How does a protein grip a surface crowded with both kinds of charge? The site in question, on a DUF3298 domain-containing protein from Xanthomonadaceae, is mostly helical, with acidic side chains and arginines scattered among nonpolar ones. A binder has to cover the greasy spots while giving any buried charge a partner.

Target sequence: MWLPGRGEMLTAERLVPSAEGWQVVARQVAEQLAASAQVRAIDGALSPQERKSLLDSALRMIDEGTGPDPANFAQFEPVPAPDGRIAALRFVFPPYQVGPYADGVQYAQVPAATLLPYVAGEYQALFVQ

Starting nanobody (VHH): QVQLVESGGGLVQAGGSLRLSCAASGFTFGFYRMYWYRQAPGKEREWVAAISSLFGFERYADSVKGRFTISRDNAKNTVYLQMNSLKPEDTAVYYCNVDINRGGGRTEFYWGQGTQVTVSA

This is the structural model for those sequences.
């Protein structure tokens, strides 16, 4: 993520320097992606057995792609508040990371309130308090 | 009240195997995802493996995929880490961990005391 006011590229590891922070981020992301997969599974003309099989496969891929390792969250962008501070981070997952190719690029957002306890002190002022 | 106690660490030759256990108490074990982390001397603590509560889905760091297996026994409130094909770079203190949301949006983290794993060349 580019920080134009500071003239630097902010990496995920510099933003959230703790294992506990990544455990929280990963869990919230996995929960959001799983909820989206459940919605998509309802929108088909599938039998209950086929729907369950597809959902189980999607849940496994989500868990595989969202371990609490910052490398899994390297692609992110700010969601700005009206005052220009960060209201949330939006994480971007390319095809195959958290689902089959047909699901395409997927997204999850983590709000500032969830992030702030784990954000490095030098970056906390960037976020909505 | 929440307690996590790791065991099963020790000294092993490269290529060998160890099985770690983490006995949990003081919370409803079957409701929570469980994690293994490790910390080598002079390094930051790093994630190794995770196992989900409902379906037992297993996740691994790239450095241990294919060599380590996480599992859980909800009847015994225990999570395991089977470590095969051990390498000297696996030498670390191994910790189990859980995060618990007790309401009000607060997340509490609990760590065991750790168990030493040493892999000799």

Residues are numbered sequentially along each chain, without an antibody numbering scheme. All structures here are computed, as is every verdict on whether binding rises, falls or holds steady. Each trial makes substitutions in the parent sequence, the best nanobody up to that point.

## Trial 1: Positions 52 and 101

Tighter or looser binding after S52R+N101Q? Tighter, the prediction says. The starting nanobody has no reliable docked position, but this variant finds one. Arg52 in CDR2 forms a salt bridge with the target's Asp63, while Gln101 in CDR3 rests against the target's Arg27. Either longer side chain could be supplying useful reach, and both are carried forward.

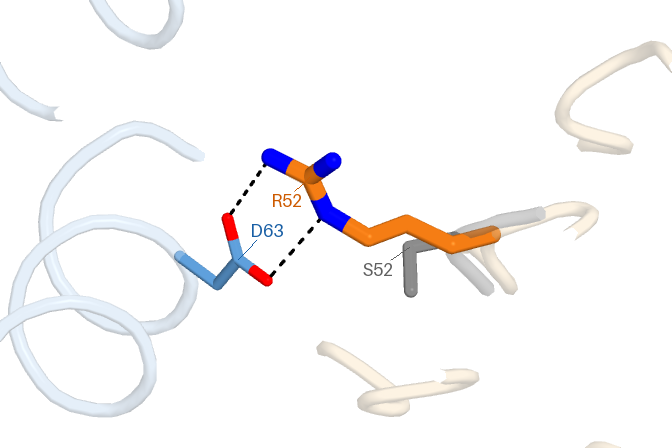
S52R beside the target's Asp63, with the old side chain gray, the new one orange and target residues blue. These views use one predicted model apiece and draw its polar contacts as dashes; the text follows the consensus of the predictions, so the two can differ.

## Trial 2: Positions 33 and 97

Is the R33W+N97K variant a stronger binder? No, it is predicted to be far weaker. In the parent sequence, Arg33 in CDR1 grazes the target's Arg27, and Asn97 in CDR3 hydrogen-bonds to the target's Gln23. The variant has no dependable pose, perhaps because an indole or a long, charged lysine is hard to fit here.

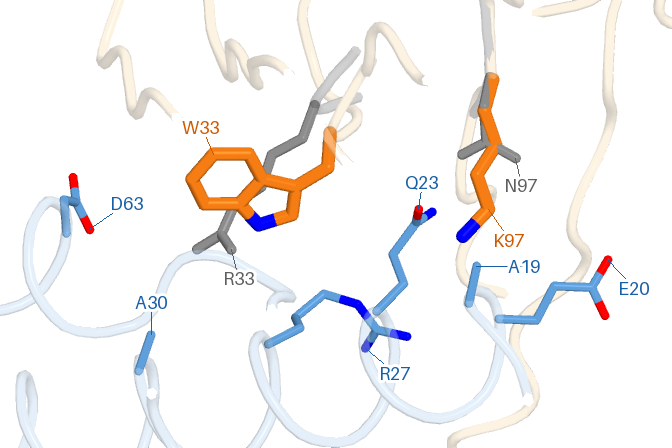
R33W+N97K overlaid on the parent pose, near target residues including Gln23, Arg27 and Asp63.

## Trial 3: Proline and aspartate

Would you expect R33P+N97D to help the nanobody engage the target? It should hinder engagement badly, and no convincing complex emerges. Aspartate keeps the shape of Asn97 but cannot donate a hydrogen bond to the target's Gln23, while proline may distort CDR1. Either could be responsible.

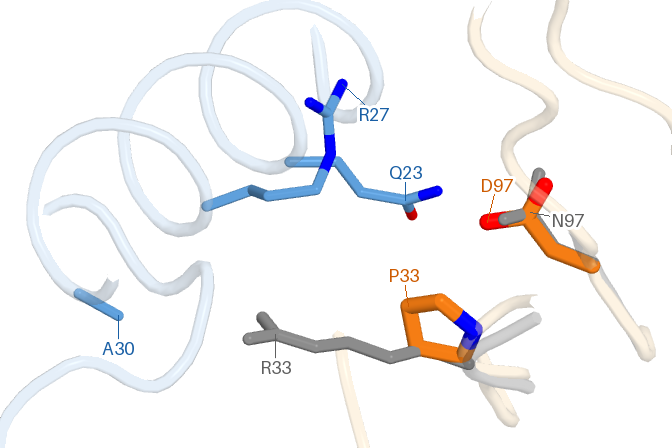
R33P+N97D overlaid on the parent pose, with target Gln23, Arg27 and Ala30.

## Trial 4: Positions 59 and 99

How should R59Y+D99E rank against the parent sequence? Above it in predicted binding. In CDR2, Arg59 lay against the target's Asp63 alone, whereas Tyr59 also covers Glu64 and Gly67. In CDR3, Glu99 gives up the hydrogen bond that Asp99 made to the target's Gln23, but still leans on that residue and keeps the salt bridge to Arg27. The binder's Phe57 also picks up the target's Asp56.

A flat ring plausibly suits the exposed backbone around a glycine, though the two substitutions share the credit. Both join the parent sequence.

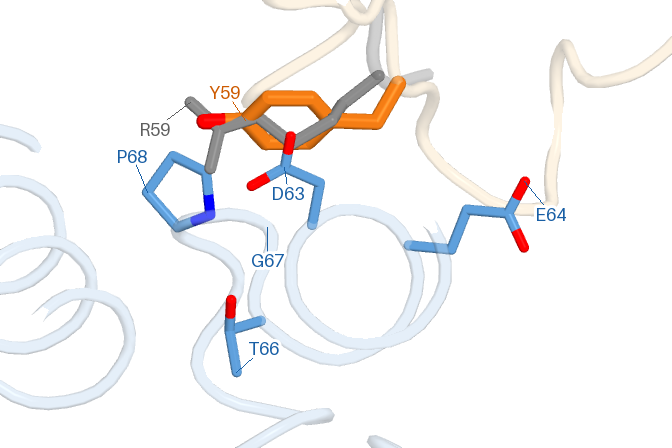
R59Y with the target's Asp63, Glu64, Thr66, Gly67 and Pro68.

## Trial 5: Positions 33 and 57

Does R33Y+F57Y tighten or loosen binding? It loosens it greatly in the model. Removing Arg33 ought to relieve repulsion from the target's nearby Arg27, yet the variant fails to dock convincingly. Phe57 in CDR2 had nestled against the target's Asp56, Leu59 and Arg60, where an added hydroxyl may be unwelcome. Losing the arginine could matter just as much.

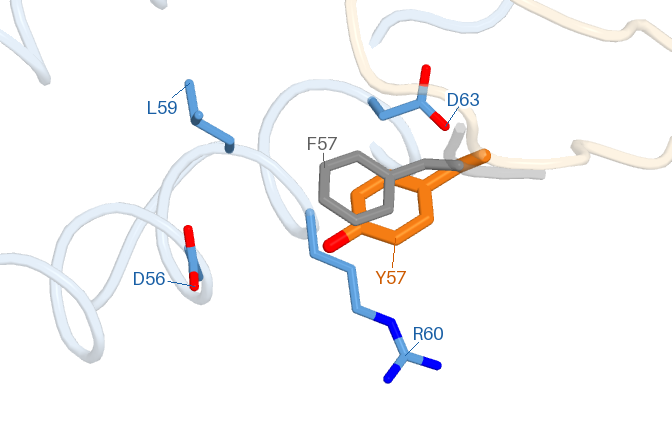
F57Y beside the target's Asp56, Leu59, Arg60 and Asp63.

## Trial 6: Tyrosines in CDR2

Does R52Y+F55Y make a stronger binder? No, the computed binding is much weaker, with no settled pose. The binder's Phe55 had no consistent target contact, while Arg52 paired with the target's Asp63. Tyrosine cannot replace that charge, making position 52 the more obvious suspect, though it is not tested alone.

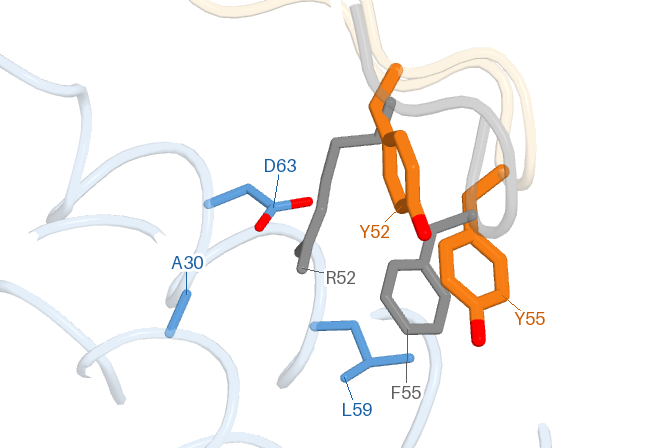
R52Y+F55Y near the target's Ala30, Leu59 and Asp63.

## Trial 7: Positions 99 and 101

Should E99Y+Q101D help engagement? No, it is expected to hurt severely. The binder's Glu99 and Gln101 both meet the target's Arg27, the former through a salt bridge. Moving the negative charge to 101 and putting a ring at 99 leaves no credible pose, suggesting that an acid somewhere near this arginine is not enough.

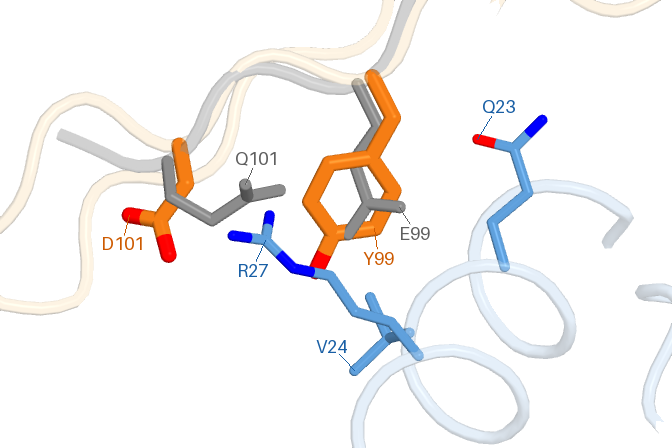
E99Y+Q101D with the target's Gln23, Val24 and Arg27.

## Trial 8: Positions 33 and 109

Where does R33Q+F109K rank against the parent sequence? Far below it for predicted binding. Phe109 in CDR3 sits on a patch formed by the target's Glu20, Gln23, Val24 and Tyr118. Lysine might seem a good partner for Glu20, but it lacks the ring's broad nonpolar face. With glutamine also removing the charge at binder position 33, the docking becomes unreliable.

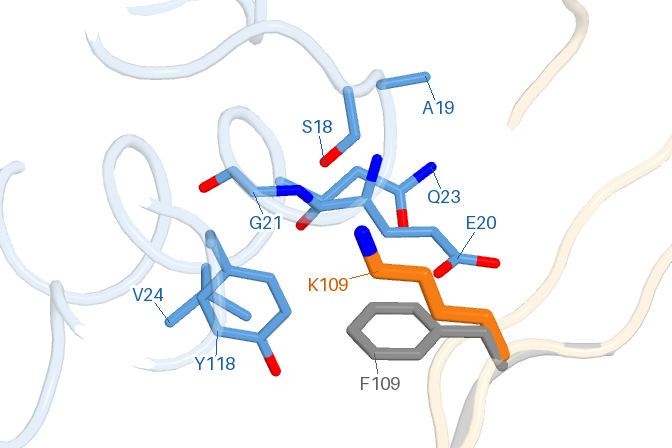
F109K overlaid on the parent pose, near target residues including Glu20, Gln23, Val24 and Tyr118.

## Trial 9: Positions 35 and 107

Tighter or looser with Y35N+T107E? Much looser, by the computation, with no trustworthy pose. Tyr35 in CDR1 spans the target's Gln23 and Pro68, a reach that asparagine probably cannot match. Thr107 in CDR3 only brushes the target's Val24 and Arg27, and any attraction between glutamate and that arginine fails to rescue the pair.

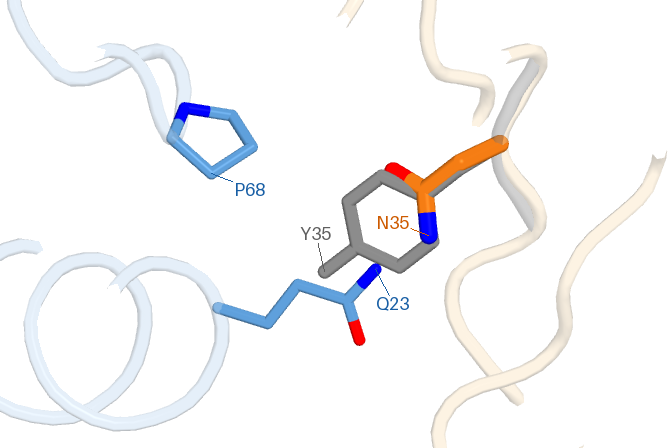
Y35N overlaid on the parent pose, with target Gln23 and Pro68.

## Trial 10: Position 107

Is the T107S variant a stronger binder? Yes, it is predicted to be stronger. Like threonine, Ser107 lightly touches the target's Val24 and Arg27, and it now skims Tyr118 too. Dropping a methyl group while keeping the hydroxyl may let CDR3 settle more comfortably, but such faint contacts hardly explain the gain. Ser107 is carried forward.

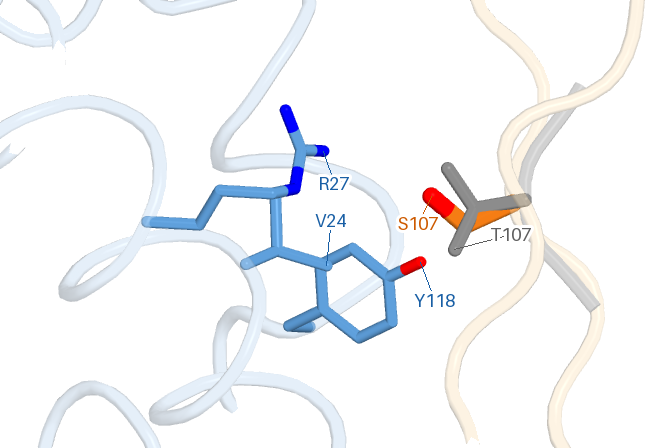
T107S beside the target's Val24, Arg27 and Tyr118.

## Trial 11: Positions 52 and 97

Would you expect R52G+N97Q to help? It should hinder engagement considerably. The binder's Gln97 preserves the hydrogen bond to the target's Gln23, but Gly52 loses hold of Asp63, and the pose shifts.

The binder's Arg33 takes over the salt bridge to Asp63, and its Phe55 meets the target's Leu59. Meanwhile, its Tyr37 and Phe57 stop packing against the target's Gln23 and Asp56, respectively. A replacement salt bridge apparently does not make up for the rest.

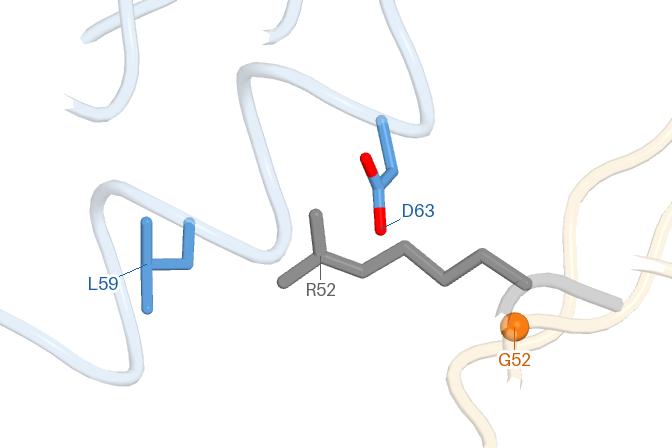
R52G near the target's Leu59 and Asp63.

## Trial 12: Positions 57 and 97

How does F57L+N97W compare with the parent sequence? Its predicted binding ranks far lower, and it has no clear docking position. Leucine offers less surface than Phe57 to the target's Asp56, Leu59 and Arg60. Tryptophan puts a bulky ring where the compact Asn97 bonded to the target's Gln23. A gap, a clash or both could be to blame.

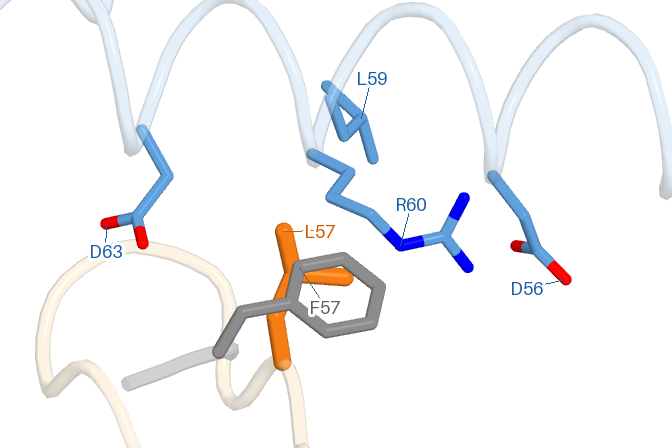
F57L with the target's Asp56, Leu59, Arg60 and Asp63.

## Trial 13: Position 109

Is binding tighter or looser after F109D? Far looser in the prediction, and this time one substitution is enough to lose the pose. Phe109 covered the target's Glu20, Val24 and Tyr118. Aspartate removes that nonpolar surface and would bring a negative charge close to Glu20, both likely penalties.

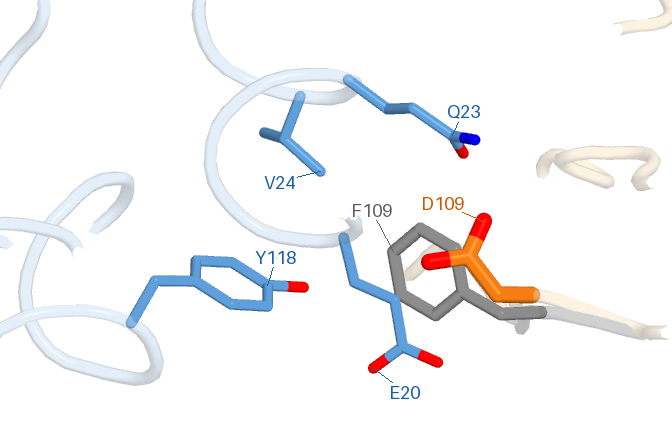
F109D overlaid on the parent pose, with target Glu20, Gln23, Val24 and Tyr118.

## Trial 14: Positions 107 and 109

Does S107A+F109R bind more strongly? No, it is modelled as much weaker, without a reliable pose. Alanine removes the hydroxyl from the binder's lightly engaged Ser107. Arginine could complement the target's Glu20, but probably covers Val24 and Tyr118 poorly. Together with the lysine and aspartate variants, this suggests that neither charge can stand in for Phe109.

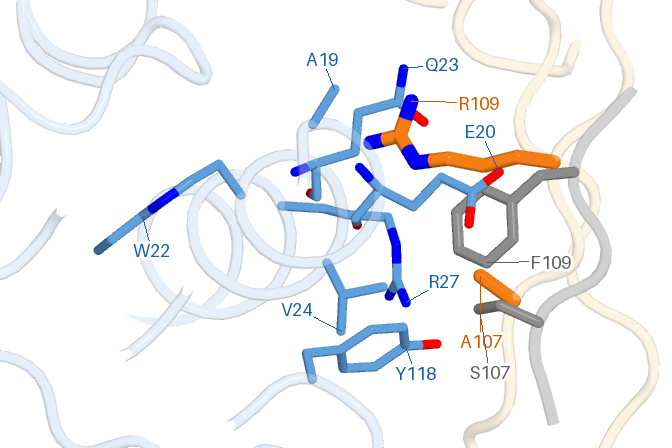
S107A+F109R overlaid on the parent pose, near target residues including Glu20, Val24, Arg27 and Tyr118.

## Trial 15: Positions 31 and 52

Would you expect F31D+R52S to aid engagement? Yes, the prediction says it should help. Position 31 in CDR1 has no lasting target contact with either side chain. Ser52 swaps arginine's salt bridge for a hydrogen bond to the target's Asp63. The binder's Arg33 now makes that salt bridge and also hydrogen-bonds to the target's Thr66, including its backbone. Some packing is lost, between binder Tyr37, Trp47 and Phe57 and target Gln23, Gly67 and Asp56, respectively.

Serine may make room for Arg33 while still holding Asp63, which glycine did not do. Asp31 could contribute indirectly, however. Both substitutions are kept, returning position 52 to its starting residue in a changed setting.

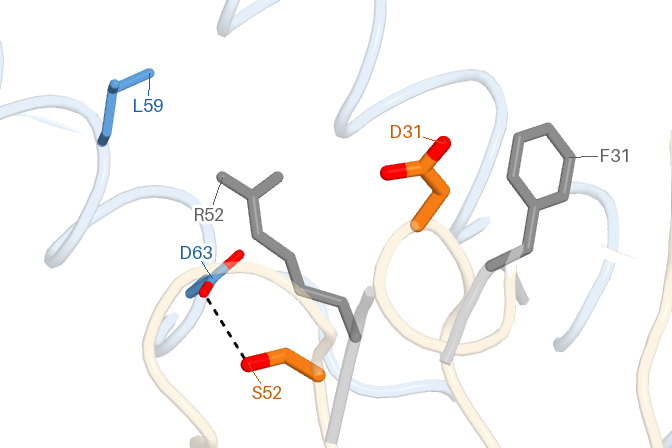
F31D+R52S with the target's Leu59 and Asp63.

## Trial 16: Positions 35 and 109

Where should Y35F+F109G be placed relative to the parent sequence? Far beneath it in computed binding. The nanobody docks differently, with Phe35 against the target's Asp56 instead of Gln23 and Pro68. Gly109 keeps no regular contact with the target. Losing the ring at 109 could explain the move, so the worth of Tyr35's hydroxyl remains unknown.

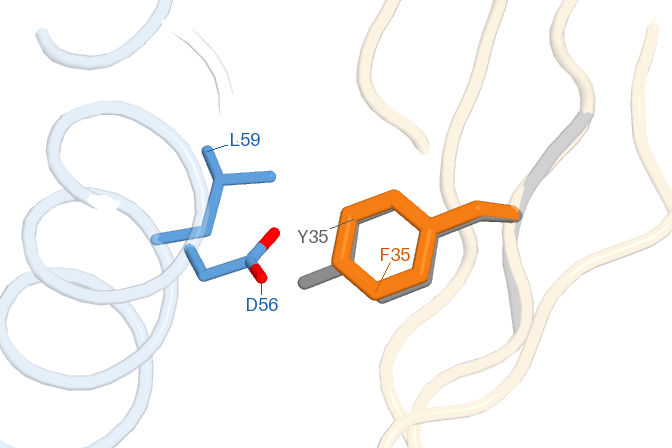
Y35F near the target's Asp56 and Leu59, with the parent nanobody overlaid on the variant's pose.

## Trial 17: Isoleucines in CDR2 and CDR3

Tighter or looser after L54I+F109I? Predicted binding is much looser, again in a different pose. Leu54 in CDR2 touched the target's Leu59, but Ile54 has no stable partner. Ile109 leaves the patch around the target's Val24 and lands on its Lys52. Both replacements are nonpolar, so shape seems to matter at one or both positions.

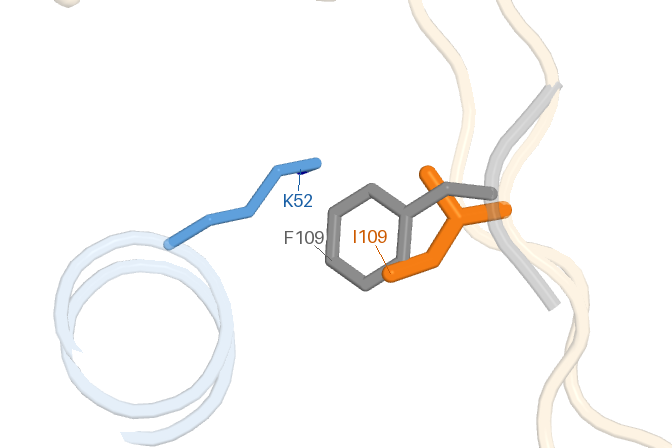
F109I beside the target's Lys52, with the parent nanobody overlaid on the variant's pose.

## Trial 18: Positions 52 and 59

Is S52G+Y59L a stronger binder? No, it is expected to be far weaker. Gly52 loses the hydrogen bond to the target's Asp63. Leu59 still touches Asp63, but lacks tyrosine's bond to that residue's backbone and its packing against Gly67 and Pro68.

The binder's Arg33 also releases the target's Thr66, and its Tyr37 leaves Glu20. New contacts from binder Trp47 to target Gly67, and binder Trp111 to target Glu20, do not compensate. The polar network around Asp63 seems to depend on one or both of the replaced side chains.

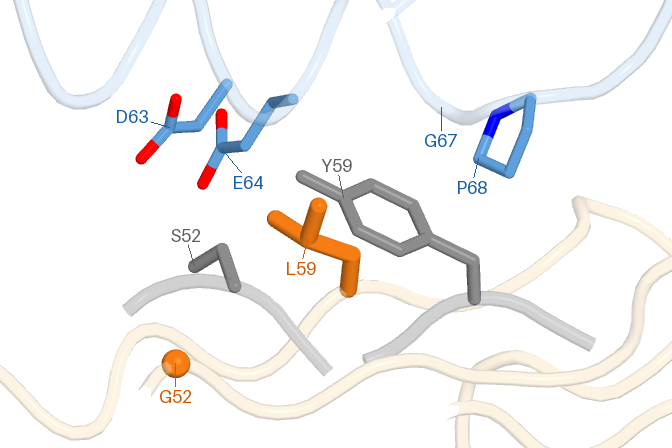
S52G+Y59L with the target's Asp63, Glu64, Gly67 and Pro68.

## What this target wants

The best design comes from trial 15 and is predicted to bind far better than the start, with a confidently modelled interface. Its net substitutions are F31D+R59Y+D99E+N101Q+T107S.

Final nanobody: QVQLVESGGGLVQAGGSLRLSCAASGFTFGDYRMYWYRQAPGKEREWVAAISSLFGFEYYADSVKGRFTISRDNAKNTVYLQMNSLKPEDTAVYYCNVEIQRGGGRSEFYWGQGTQVTVSA

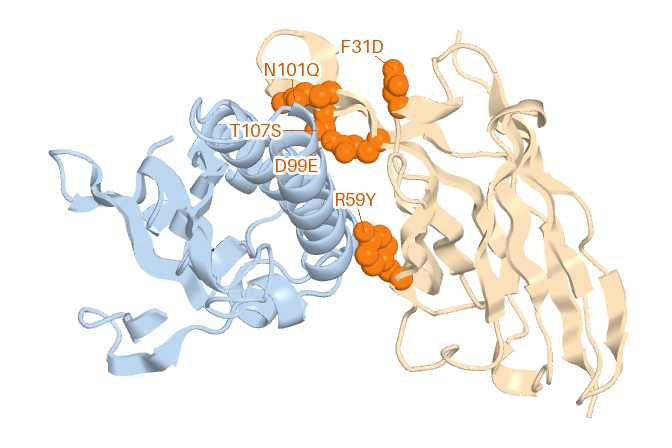
The whole final complex, with the target pale blue, the binder pale orange and side chains that differ from the start as orange spheres.

The predictions favor polar partners for the target's Asp63 and Thr66. On the binder, Arg33 supplies positive charge and hydrogen bonds, Ser52 a small hydroxyl, and Tyr59 a ring that reaches the target's Gly67 and Pro68. Nonpolar surface surrounds this network: binder Leu54 and Phe55 cover target Leu59, Phe57 lies along Asp63 and Glu64, and Tyr35, Trp47 and Ala50 gather around Pro68.

In CDR3, they favor an acid at 99 for the target's Arg27, supported by neutral hydrogen bonders, Gln101 and Ser107. The target's Gln23 takes hydrogen bonds from the compact Asn97 and the framework's Tyr37. Binder position 109 appears to want an aromatic ring over the target's Glu20, Gln23, Val24 and Tyr118, since every variant lacking Phe109 fares far worse.

The predictions argue most directly against aspartate at 109. They also disfavor other charged or smaller residues there, glycine at 52, and replacing Arg33 or Asn97, though those warnings all come from paired substitutions.